Sequence changes in a minibinder against a VTC domain-containing protein

The target is a VTC domain-containing protein from Bacillota.

Target sequence: MTTDRPPVWRHEYKHWITPQEDWVLTRRLERLFEADRHAGPGGVYRVNSLYFDTPADTALRQKLDGVDRREKFRLRYYGQDTGFLRLEKKSKQNGLCQKQSARLSEDEVRRLLAGQIDFLLHSGRPLLVELYSKMRAGLRPRTVVRYDRQAFVYRPGNVRITLDRALRRGNGPADFLDPEALACTVAPGGTILEVKYDAFLPDLVRMAVQVPGRRAGAWSKYAACRKWE

Starting binder sequence: DFIYFKFDKEELEKAKKELMDILKEDKDGPSEKTKRKIRKFVSKLLKENGFSEEFIEEIKEFSLEQLENLFFLMEDLAIENLKEKEEKN

Predicted structure:
């Protein structure tokens, strides 16, 4: 019950796609695959994230430079449910990605945003203690990123396919816990297609997500939001 | 990598007509005979386009609806390939 699947290294690729391509892919995906269990009626849900970075923009520069080993921290909740918050560490190494997570209460996140971080150390929880160390070294909340996600799953290959739409940047970390806060549109008219899988990508999925003339790349919602700051 | 289908426009229309003809044989819902014909037809198209035997084995468990959806996906990809050829010429 509290023992989630252990973190595993997975394959991931991303495409920025046009509204026309989004429409085509959505039709295919809805016909071929089951919606992810996080989806409510309509299959779409808001993702709200608060990304951390250093004053020297370490995480941003690593992403833009395409370094082979990188990590980033973020806080996340879905829809308007600030009662279920997660700290996530996303790591990328040798082309593979991994996600570690730990739950935080809304009160804990409010204390973190106010700079009151000693509870992270005293928690005894490894990911929170790691965040404490990074924050003592200069890591801090930086950018709120929000988007609307439609997600699909396919059991062979443990595949997850997402279409992330209406990417927007918040005005600052203080807005994170307010799902109604105003936000600036980023990269209008586009959608980010993401495909994550374990050891192999089934041919059915390869066919369904194929976008002519595009290559998978190191596309980043965080970097896109910082570009338009 | 990209999956390309080796259909010209005439071949695609022939394949579409063949599928429609098979579906017309059973209007009361999927029969096992019709499902078997559709599966053989889709499997043949996949083999002609170089798909693995593993994938062809996987579709043996598909419903008629899943087989139809797979054919429509193959059609979409074939149309995209034809459009790419026109744009390069």
């Amino acid at each position: 019950m509290t023992t989630d699947r252990p973190p595993v290294w997975r394959h991931e690729y991303k495409h920025w796609i046009t509204p026309q391509e989004d429409w085509v892919l959505t039709r295919r995906l809805e016909r071929l695959f089951e919606a992810d269990r996080h989806a409510g009626p309509g299959g779409v849900y808001r993702v709200n994230s608060l990304y951390f970075d250093t004053p020297a923009d370490t995480a941003l520069r690593q992403k833009l430079d395409g370094v082979d080993r990188r990590e980033k921290f973020r806080l996340r909740y879905y829809g308007q449910d600030t009662g279920f918050l997660r700290l996530e560490k996303k790591s990328k190494q040798n082309g593979l990605c991994q996600k570690q997570s730990a739950r935080l209460s809304e009160d804990e996140v409010r204390r973190l945003l106010a700079g009151q971080i000693d509870f992270l150390l005293h928690s005894g929880r490894p990911l929170l203690v790691e965040l404490y160390s990074k924050m003592r070294a200069g890591l801090r909340p930086r950018t709120v990123v929000r988007y609307d996600r439609q997600a699909f799953v396919y059991r062979p290959g443990n595949v997850r396919i997402t279409l992330d739409r209406a990417l927007r940047r918040g005005n600052g970390p203080a807005d994170f816990l307010d799902p109604e806060a105003l936000a600036c549109t980023v990269a209008p008219g586009g959608t980010i297609l993401e495909v994550k899988y374990d050891a192999f990508l089934p041919d059915l999925v390869r066919m369904a997500v194929q976008v002519p003339g595009r290559r998978a790349g190191a596309w980043s919602k965080y970097a896109a939001c910082r570009k338009w700051e | 990598d990209f999956i390309y289908f080796k259909f010209d426009k005439e071949e695609l229309e022939k394949a579409k007509k063949e599928l429609m003809d098979i579906l017309k044989e059973d209007k009361d819902g999927p029969s096992e005979k019709t499902k078997r014909k559709i599966r053989k037809f889709v499997s043949k198209l996949l083999k002609e386009n170089g798909f693995s035997e593993e994938f062809i084995e996987e579709i043996k468990e598909f419903s008629l609806e899943q087989l139809e959806n797979l054919f429509f996906l193959m059609e979409d990809l074939a149309i995209e390939n034809l459009k790419e050829k026109e744009e390069k010429n």

All structures and binding effects described here are computed estimates that only experiments could confirm.

1. The first trial applies F51N+N69Q+D76E to the starting binder. Its F51 rests against target D203 and M207, its N69 hydrogen-bonds to target R31, and its D76 forms salt bridges with target R27 and R28. Predicted affinity falls sharply, so the starting sequence remains the working design. The variant has no reliable pose. Losing the phenyl ring beside target M207 is a plausible cause, but the three changes cannot be separated.

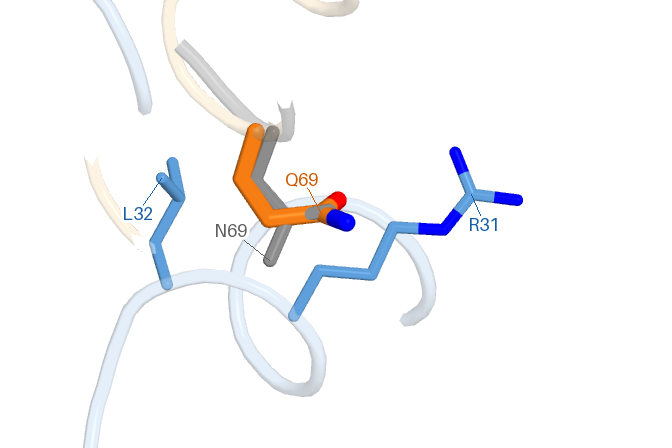
Binder change N69Q near target R31 and L32, with the old side chain gray, the new one orange and target residues blue. Dashes in these pictures mark polar contacts in a single prediction; the discussion ignores those that don't recur across predictions.

2. In F2I+E54Q+E68K, binder F2 is a loop residue lying against target Q210, V211 and P212, while the two helical glutamates have no lasting target contact. Predicted affinity rises, and the variant becomes the working design. Binder I2 packs against target Q210 alone, and binder F72 loses its packing with target R31. These contacts do not explain the gain, which could also involve the removal of negative charge.

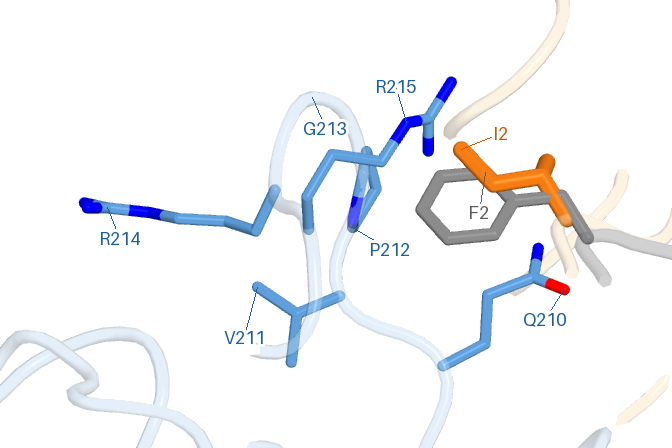
Binder change F2I beside target Q210 through R215.

3. L70T alters a leucine in binder helix 4 that only grazes target L32, L204 and M207. The change is predicted to stabilize the complex and is carried forward. Threonine grazes the same three residues, so no new bond at this position accounts for the result. Elsewhere, binder S52 gains hydrogen bonds to target D203, binder Q54 meets target F200, and binder E80 loses its salt bridge to target R28. The smaller side chain may let the binder settle differently over this hydrophobic patch.

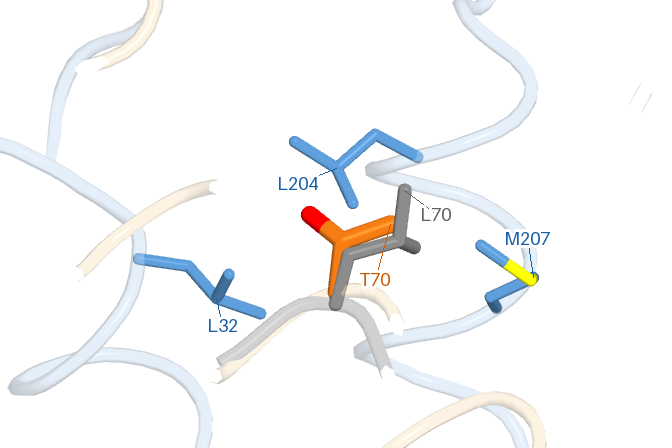
Binder change L70T with target L32, L204 and M207.

4. The next trial combines D1G+F5L+Q66V+N69A. In the working design, D1 lightly touches target R206, Q210 and R214, F5 lies against target M207, Q66 skims target L32, and N69 now packs against target R31 and L32. Predicted affinity rises, and all four changes are kept. Binder G1 makes a backbone hydrogen bond to target R206, as the starting D1 did. Binder A69 retains both of the asparagine's partners and V66 brushes them, while L5 has no lasting contact and S52 loses its hydrogen bonds. Compact nonpolar side chains may suit target L32 and the aliphatic stem of R31, though no single change can be credited.

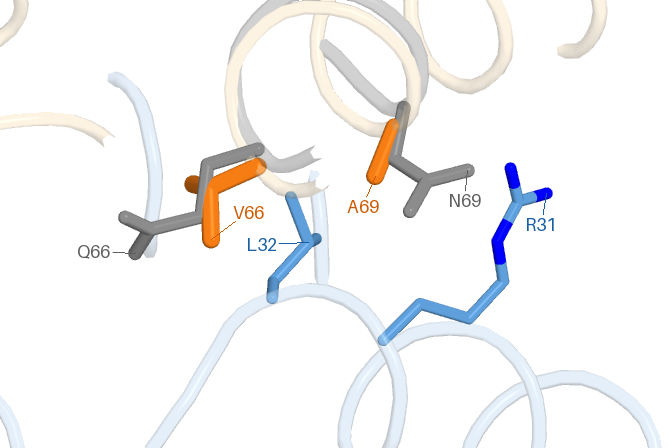
Binder changes Q66V+N69A near target R31 and L32.

5. K44R exchanges one basic residue for another in binder helix 2, at a position without steady target contact. Predicted affinity is essentially unchanged, and the working design keeps K44. The arginine does not engage the target either, which probably explains the lack of effect.

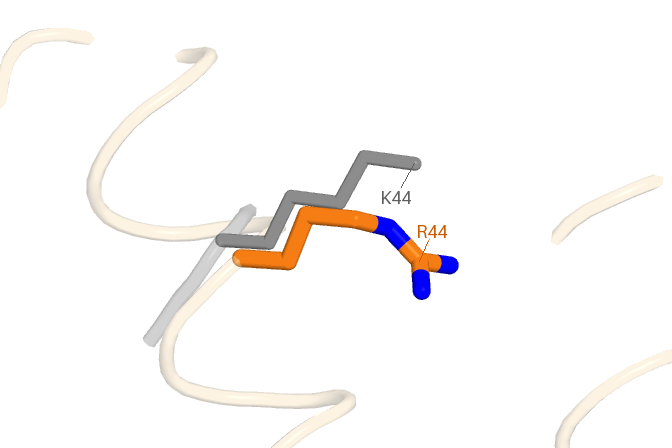
Binder change K44R, with no target residue close enough to draw.

6. I2P+I3M+F51Y+F55I alters four hydrophobic binder residues. I2 touches target Q210, and I3 makes a backbone hydrogen bond to that residue while packing against target R206 and M207. Both phenylalanines contact target D203 and M207, with F55 also reaching target L204. The set is predicted to destabilize the complex severely and is discarded. No dependable pose emerges. Proline may distort the N-terminal loop, or the reshaped side chains may fit poorly around target M207.

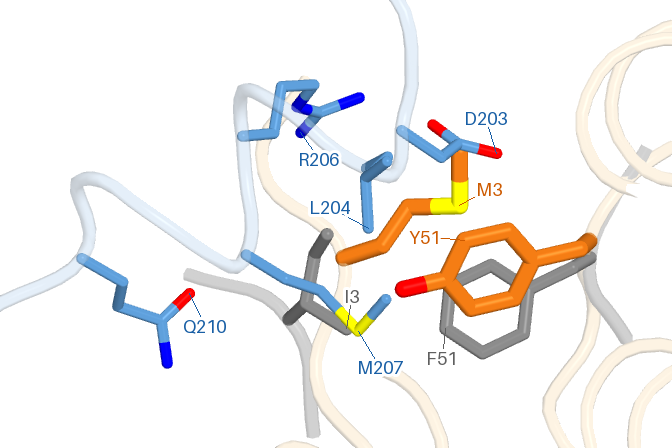
Binder changes I3M+F51Y, overlaid on the working design's pose, with target D203, L204, R206, M207 and Q210.

7. T70D replaces the binder threonine that now sits in light contact with target L32 and L204. There is a steep fall in predicted affinity, and T70 stays. The variant cannot be placed with confidence. Leucine and threonine are both accommodated here, so the likely problem is charge: a carboxylate beside two leucines would give up water without gaining a polar partner.

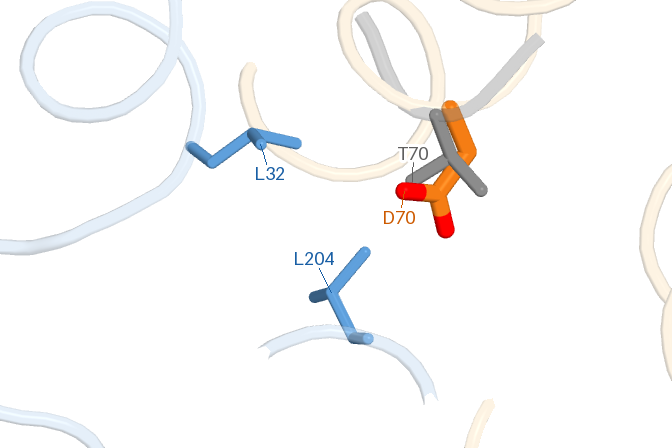
Binder change T70D, overlaid on the working design's pose, with target L32 and L204.

8. In S52D+E58Q+A69T+F72M, binder E58 starts out hydrogen-bonded to target Y154 and packed against it and P156. Binder A69 lies against target R31 and L32, while binder S52 and F72 graze target D203 and R31, respectively. Predicted affinity falls markedly, and none of the changes is kept. Binder D52 sits near the like charge of target D203, and Q58 loses the hydrogen bond and most of the packing, whereas T69 and M72 preserve the earlier contacts. Binder Q54, F62 and M74 also lose packing with target F200, Y154 and M207, respectively. Repulsion and a looser hold around target Y154 probably both contribute.

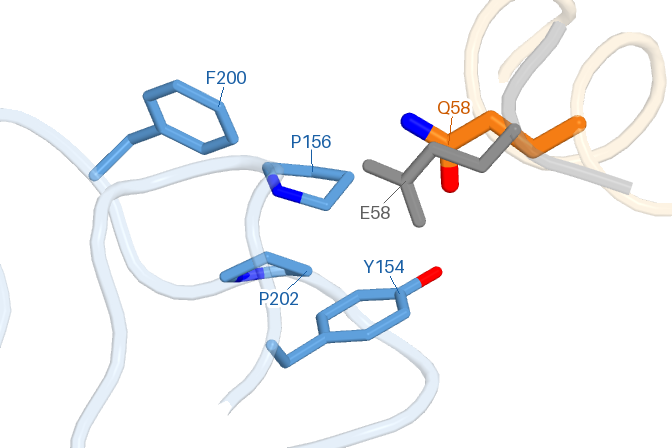
Binder change E58Q with target Y154, P156, F200 and P202.

9. E58N+F72R+M74L+L77R changes the binder's hydrogen-bond partner for target Y154, its light contact with target R31, and two helix 4 residues, M74 and L77, that press against target M207. The combination is predicted to destabilize the complex strongly and is set aside. Without a trustworthy pose, the reasons are tentative. Asparagine may be too short to reach the tyrosine, and arginine at binder position 77 would bring charge to a nonpolar contact.

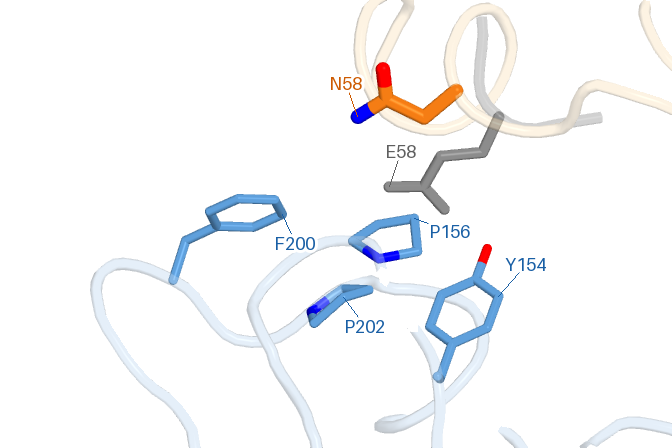
Binder change E58N, overlaid on the working design's pose, with target Y154, P156, F200 and P202.

10. The changes here are F55Q+V66P+A69R+E80Q. Binder F55 covers target D203, L204 and M207, binder V66 and A69 face target R31 and L32, and binder E80 rests on target P212. Predicted affinity falls far below that of the working design, which is retained. The new contacts are uncertain, but several causes are plausible: glutamine removes an aromatic surface, proline can disrupt helix 4, and the added arginine would face target R31.

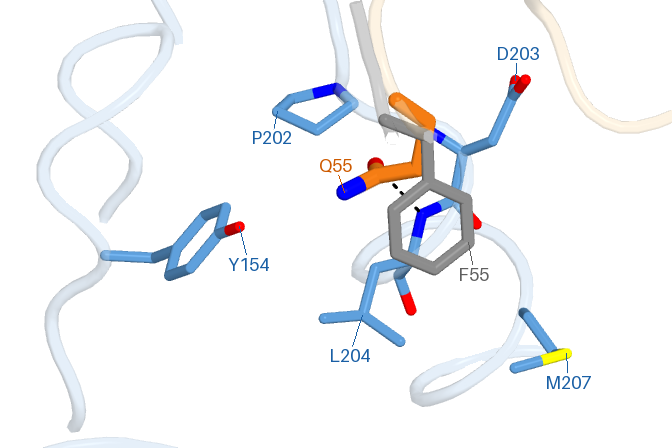
Binder change F55Q with target Y154, P202, D203, L204 and M207.

11. E13A+K14E+F51L joins two changes in binder helix 1, where neither residue steadily contacts the target, to replacement of the ring lying on target D203 and M207. Predicted affinity stays about level, and the variant is not adopted. Binder L51 keeps both contacts. Target D203 gains packing from binder I3 and hydrogen bonds from S52, while target M207 loses packing from binder M74. Position 51 therefore appears able to work without an aromatic ring.

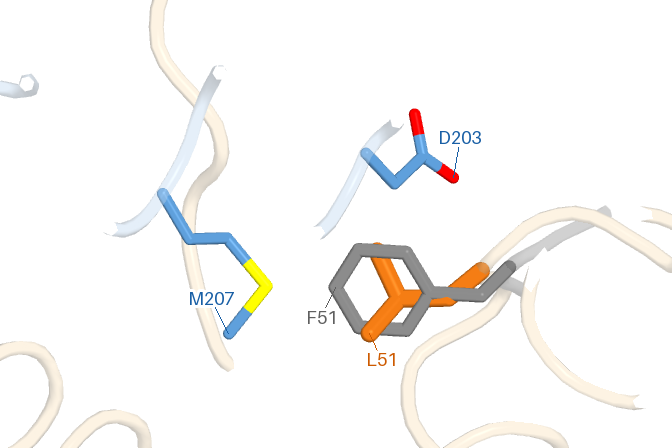
Binder change F51L beside target D203 and M207.

12. A69K lengthens the binder side chain that nestles against target R31 and L32. This change alone is predicted to destabilize the complex greatly, so alanine remains. No reliable binding arrangement is found. Lysine may be too large for the space, and its positive charge may be repelled by target R31.

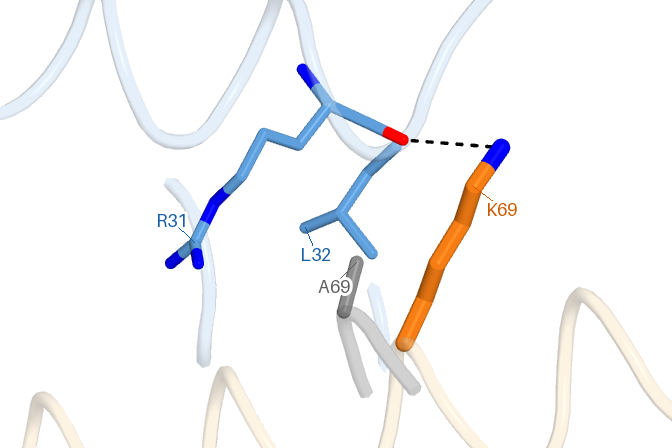
Binder change A69K beside target R31 and L32.

13. G1Q+F72S+L73W+M74Y alters the binder's first residue, whose backbone bonds to target R206, and three neighbours in helix 4. Of these, F72 skims target R31, L73 sits against target R28, M207 and A208, and M74 contacts target M207. Predicted affinity falls heavily, leaving the working design as it was. The variant's placement is uncertain. Two bulky aromatic residues could crowd target M207 and hold the helix away, although neither is tested alone.

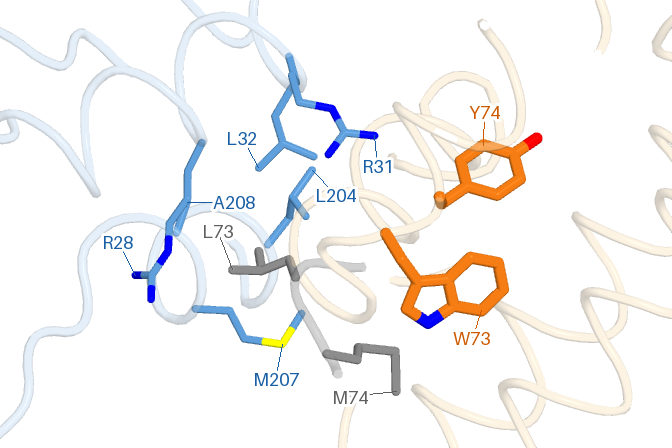
Binder changes L73W+M74Y, overlaid on the working design's pose, with target R28, R31, L32, L204, M207 and A208.

14. F51P+Q54N+F55A+E58D shortens side chains along binder helix 3 and the preceding loop. The two phenylalanines share target D203 and M207, Q54 touches target F200, and E58 bonds to target Y154. The set is predicted to destabilize the complex substantially and is dropped. No convincing pose remains. The smaller residues probably leave hydrophobic surface uncovered, and aspartate may lack glutamate's reach despite keeping its charge.

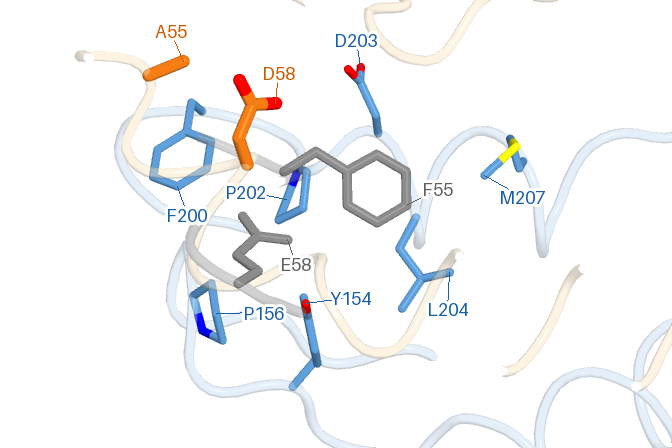
Binder changes F55A+E58D, overlaid on the working design's pose, with target Y154, P156, F200, P202, D203, L204 and M207.

15. F51W+F55M+A69I+F72L substitutes other hydrophobic residues at two binder sites: F51 and F55 over target D203 and M207, and A69 and the lightly touching F72 beside target R31. Predicted affinity falls sharply, and the changes are not retained. The new contacts cannot be assigned reliably. Hydrophobic character alone seems insufficient, perhaps because tryptophan and isoleucine add bulk while methionine lacks the flat face of phenylalanine.

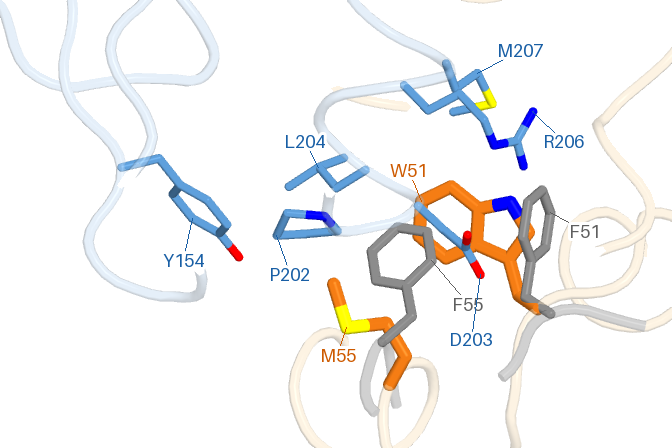
Binder changes F51W+F55M with target Y154, P202, D203, L204, R206 and M207.

16. K83E reverses a charge in binder helix 4, at a residue with no persistent target contact. The predicted stability of the complex is about the same, and K83 is kept. Binder E83 likewise makes no steady contact, but nearby E80 regains its salt bridge to target R28. Such a pair may add little if water competes for both charges.

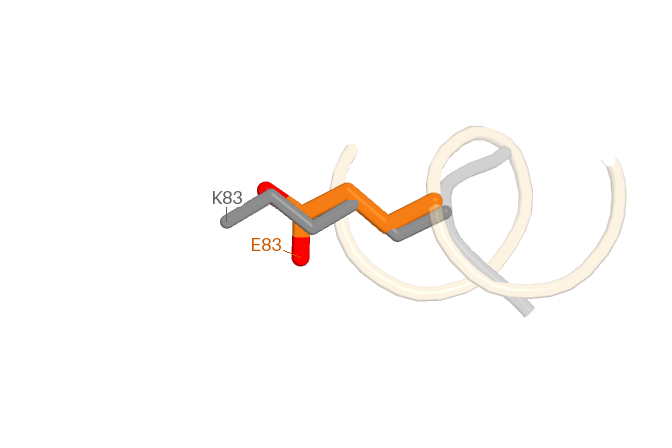
Binder change K83E, with no target residue near enough to show.

17. In K27A+F51L+S63N+L77N, binder K27 and S63 are loop residues without lasting target contacts, F51 lies on target D203 and M207, and L77 also meets target M207. Predicted affinity falls steeply, and the working design stands. Binder L51 and N77 only brush the target, and M74 loses its packing against target M207, although binder I3 and S52 gain contacts with target D203. Because F51L is tolerated in trial 11, suspicion falls on the polar N77, possibly acting together with the other changes.

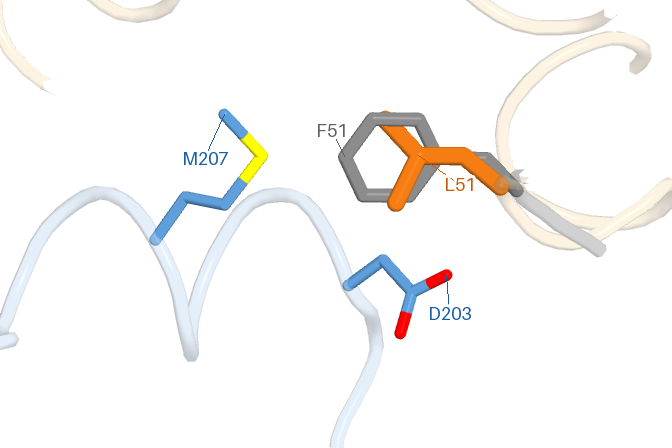
Binder change F51L with target D203 and M207.

18. V66K replaces a valine in binder helix 4 that makes glancing contact with target R31 and L32. Predicted affinity holds roughly steady, so V66 remains. The lysine hydrogen-bonds to the backbone of target L32, and binder S52 recovers its bonds to target D203, with no evident net benefit. Position 66 seems to have room for a long, charged side chain that position 69 lacks.

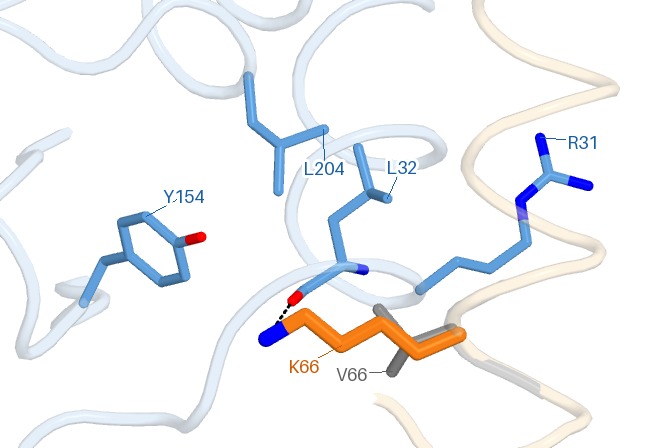
Binder change V66K with target R31, L32, Y154 and L204.

The best design overall is the one reached in trial 4, carrying D1G+F2I+F5L+E54Q+Q66V+E68K+N69A+L70T. Its predicted affinity is far above that of the starting binder, and its interface is modelled with confidence.

Final binder sequence: GIIYLKFDKEELEKAKKELMDILKEDKDGPSEKTKRKIRKFVSKLLKENGFSEQFIEEIKEFSLEVLKATFFLMEDLAIENLKEKEEKN

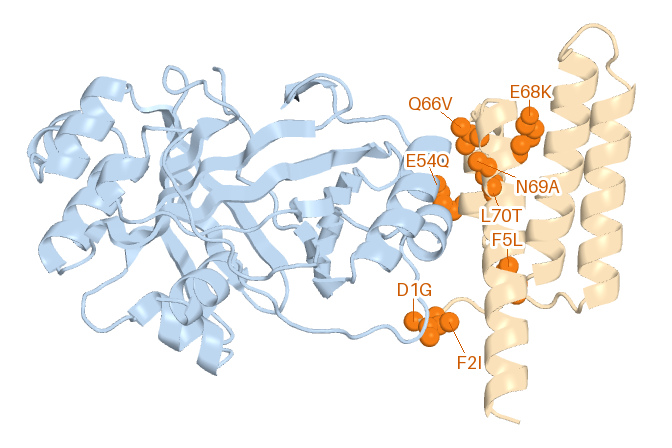
The whole final complex, with the target pale blue, the binder pale orange and side chains that differ from the start as orange spheres.

The predictions favor a binder that surrounds target M207 and L204 with well-fitted hydrophobic side chains, supplied here by I3, F51, F55, F62, L73, M74 and L77. Binder position 51 can accept leucine, but the results support keeping phenylalanine at 55 and leucine at 73 and 77, with the caution that these three are only ever changed alongside other residues. Around this core, the favored binder offers backbone hydrogen bonds from G1 and I3 to target R206 and Q210, glutamine at 54 against target F200, and glutamate at 58 reaching target Y154. Near target R31 and L32, it has small, uncharged residues: alanine at 69 and threonine at 70.

The clearest things to avoid are lysine at binder position 69 and aspartate at 70, each of which sharply lowers predicted affinity on its own. The combined changes also argue, less directly, against an acidic residue beside target D203, a shorter side chain at binder position 58, and polar or oversized replacements around target M207. Extra hydrogen bonds and salt bridges at the margins bring no consistent predicted gain, so the predictions favor preserving the fit of the hydrophobic core first.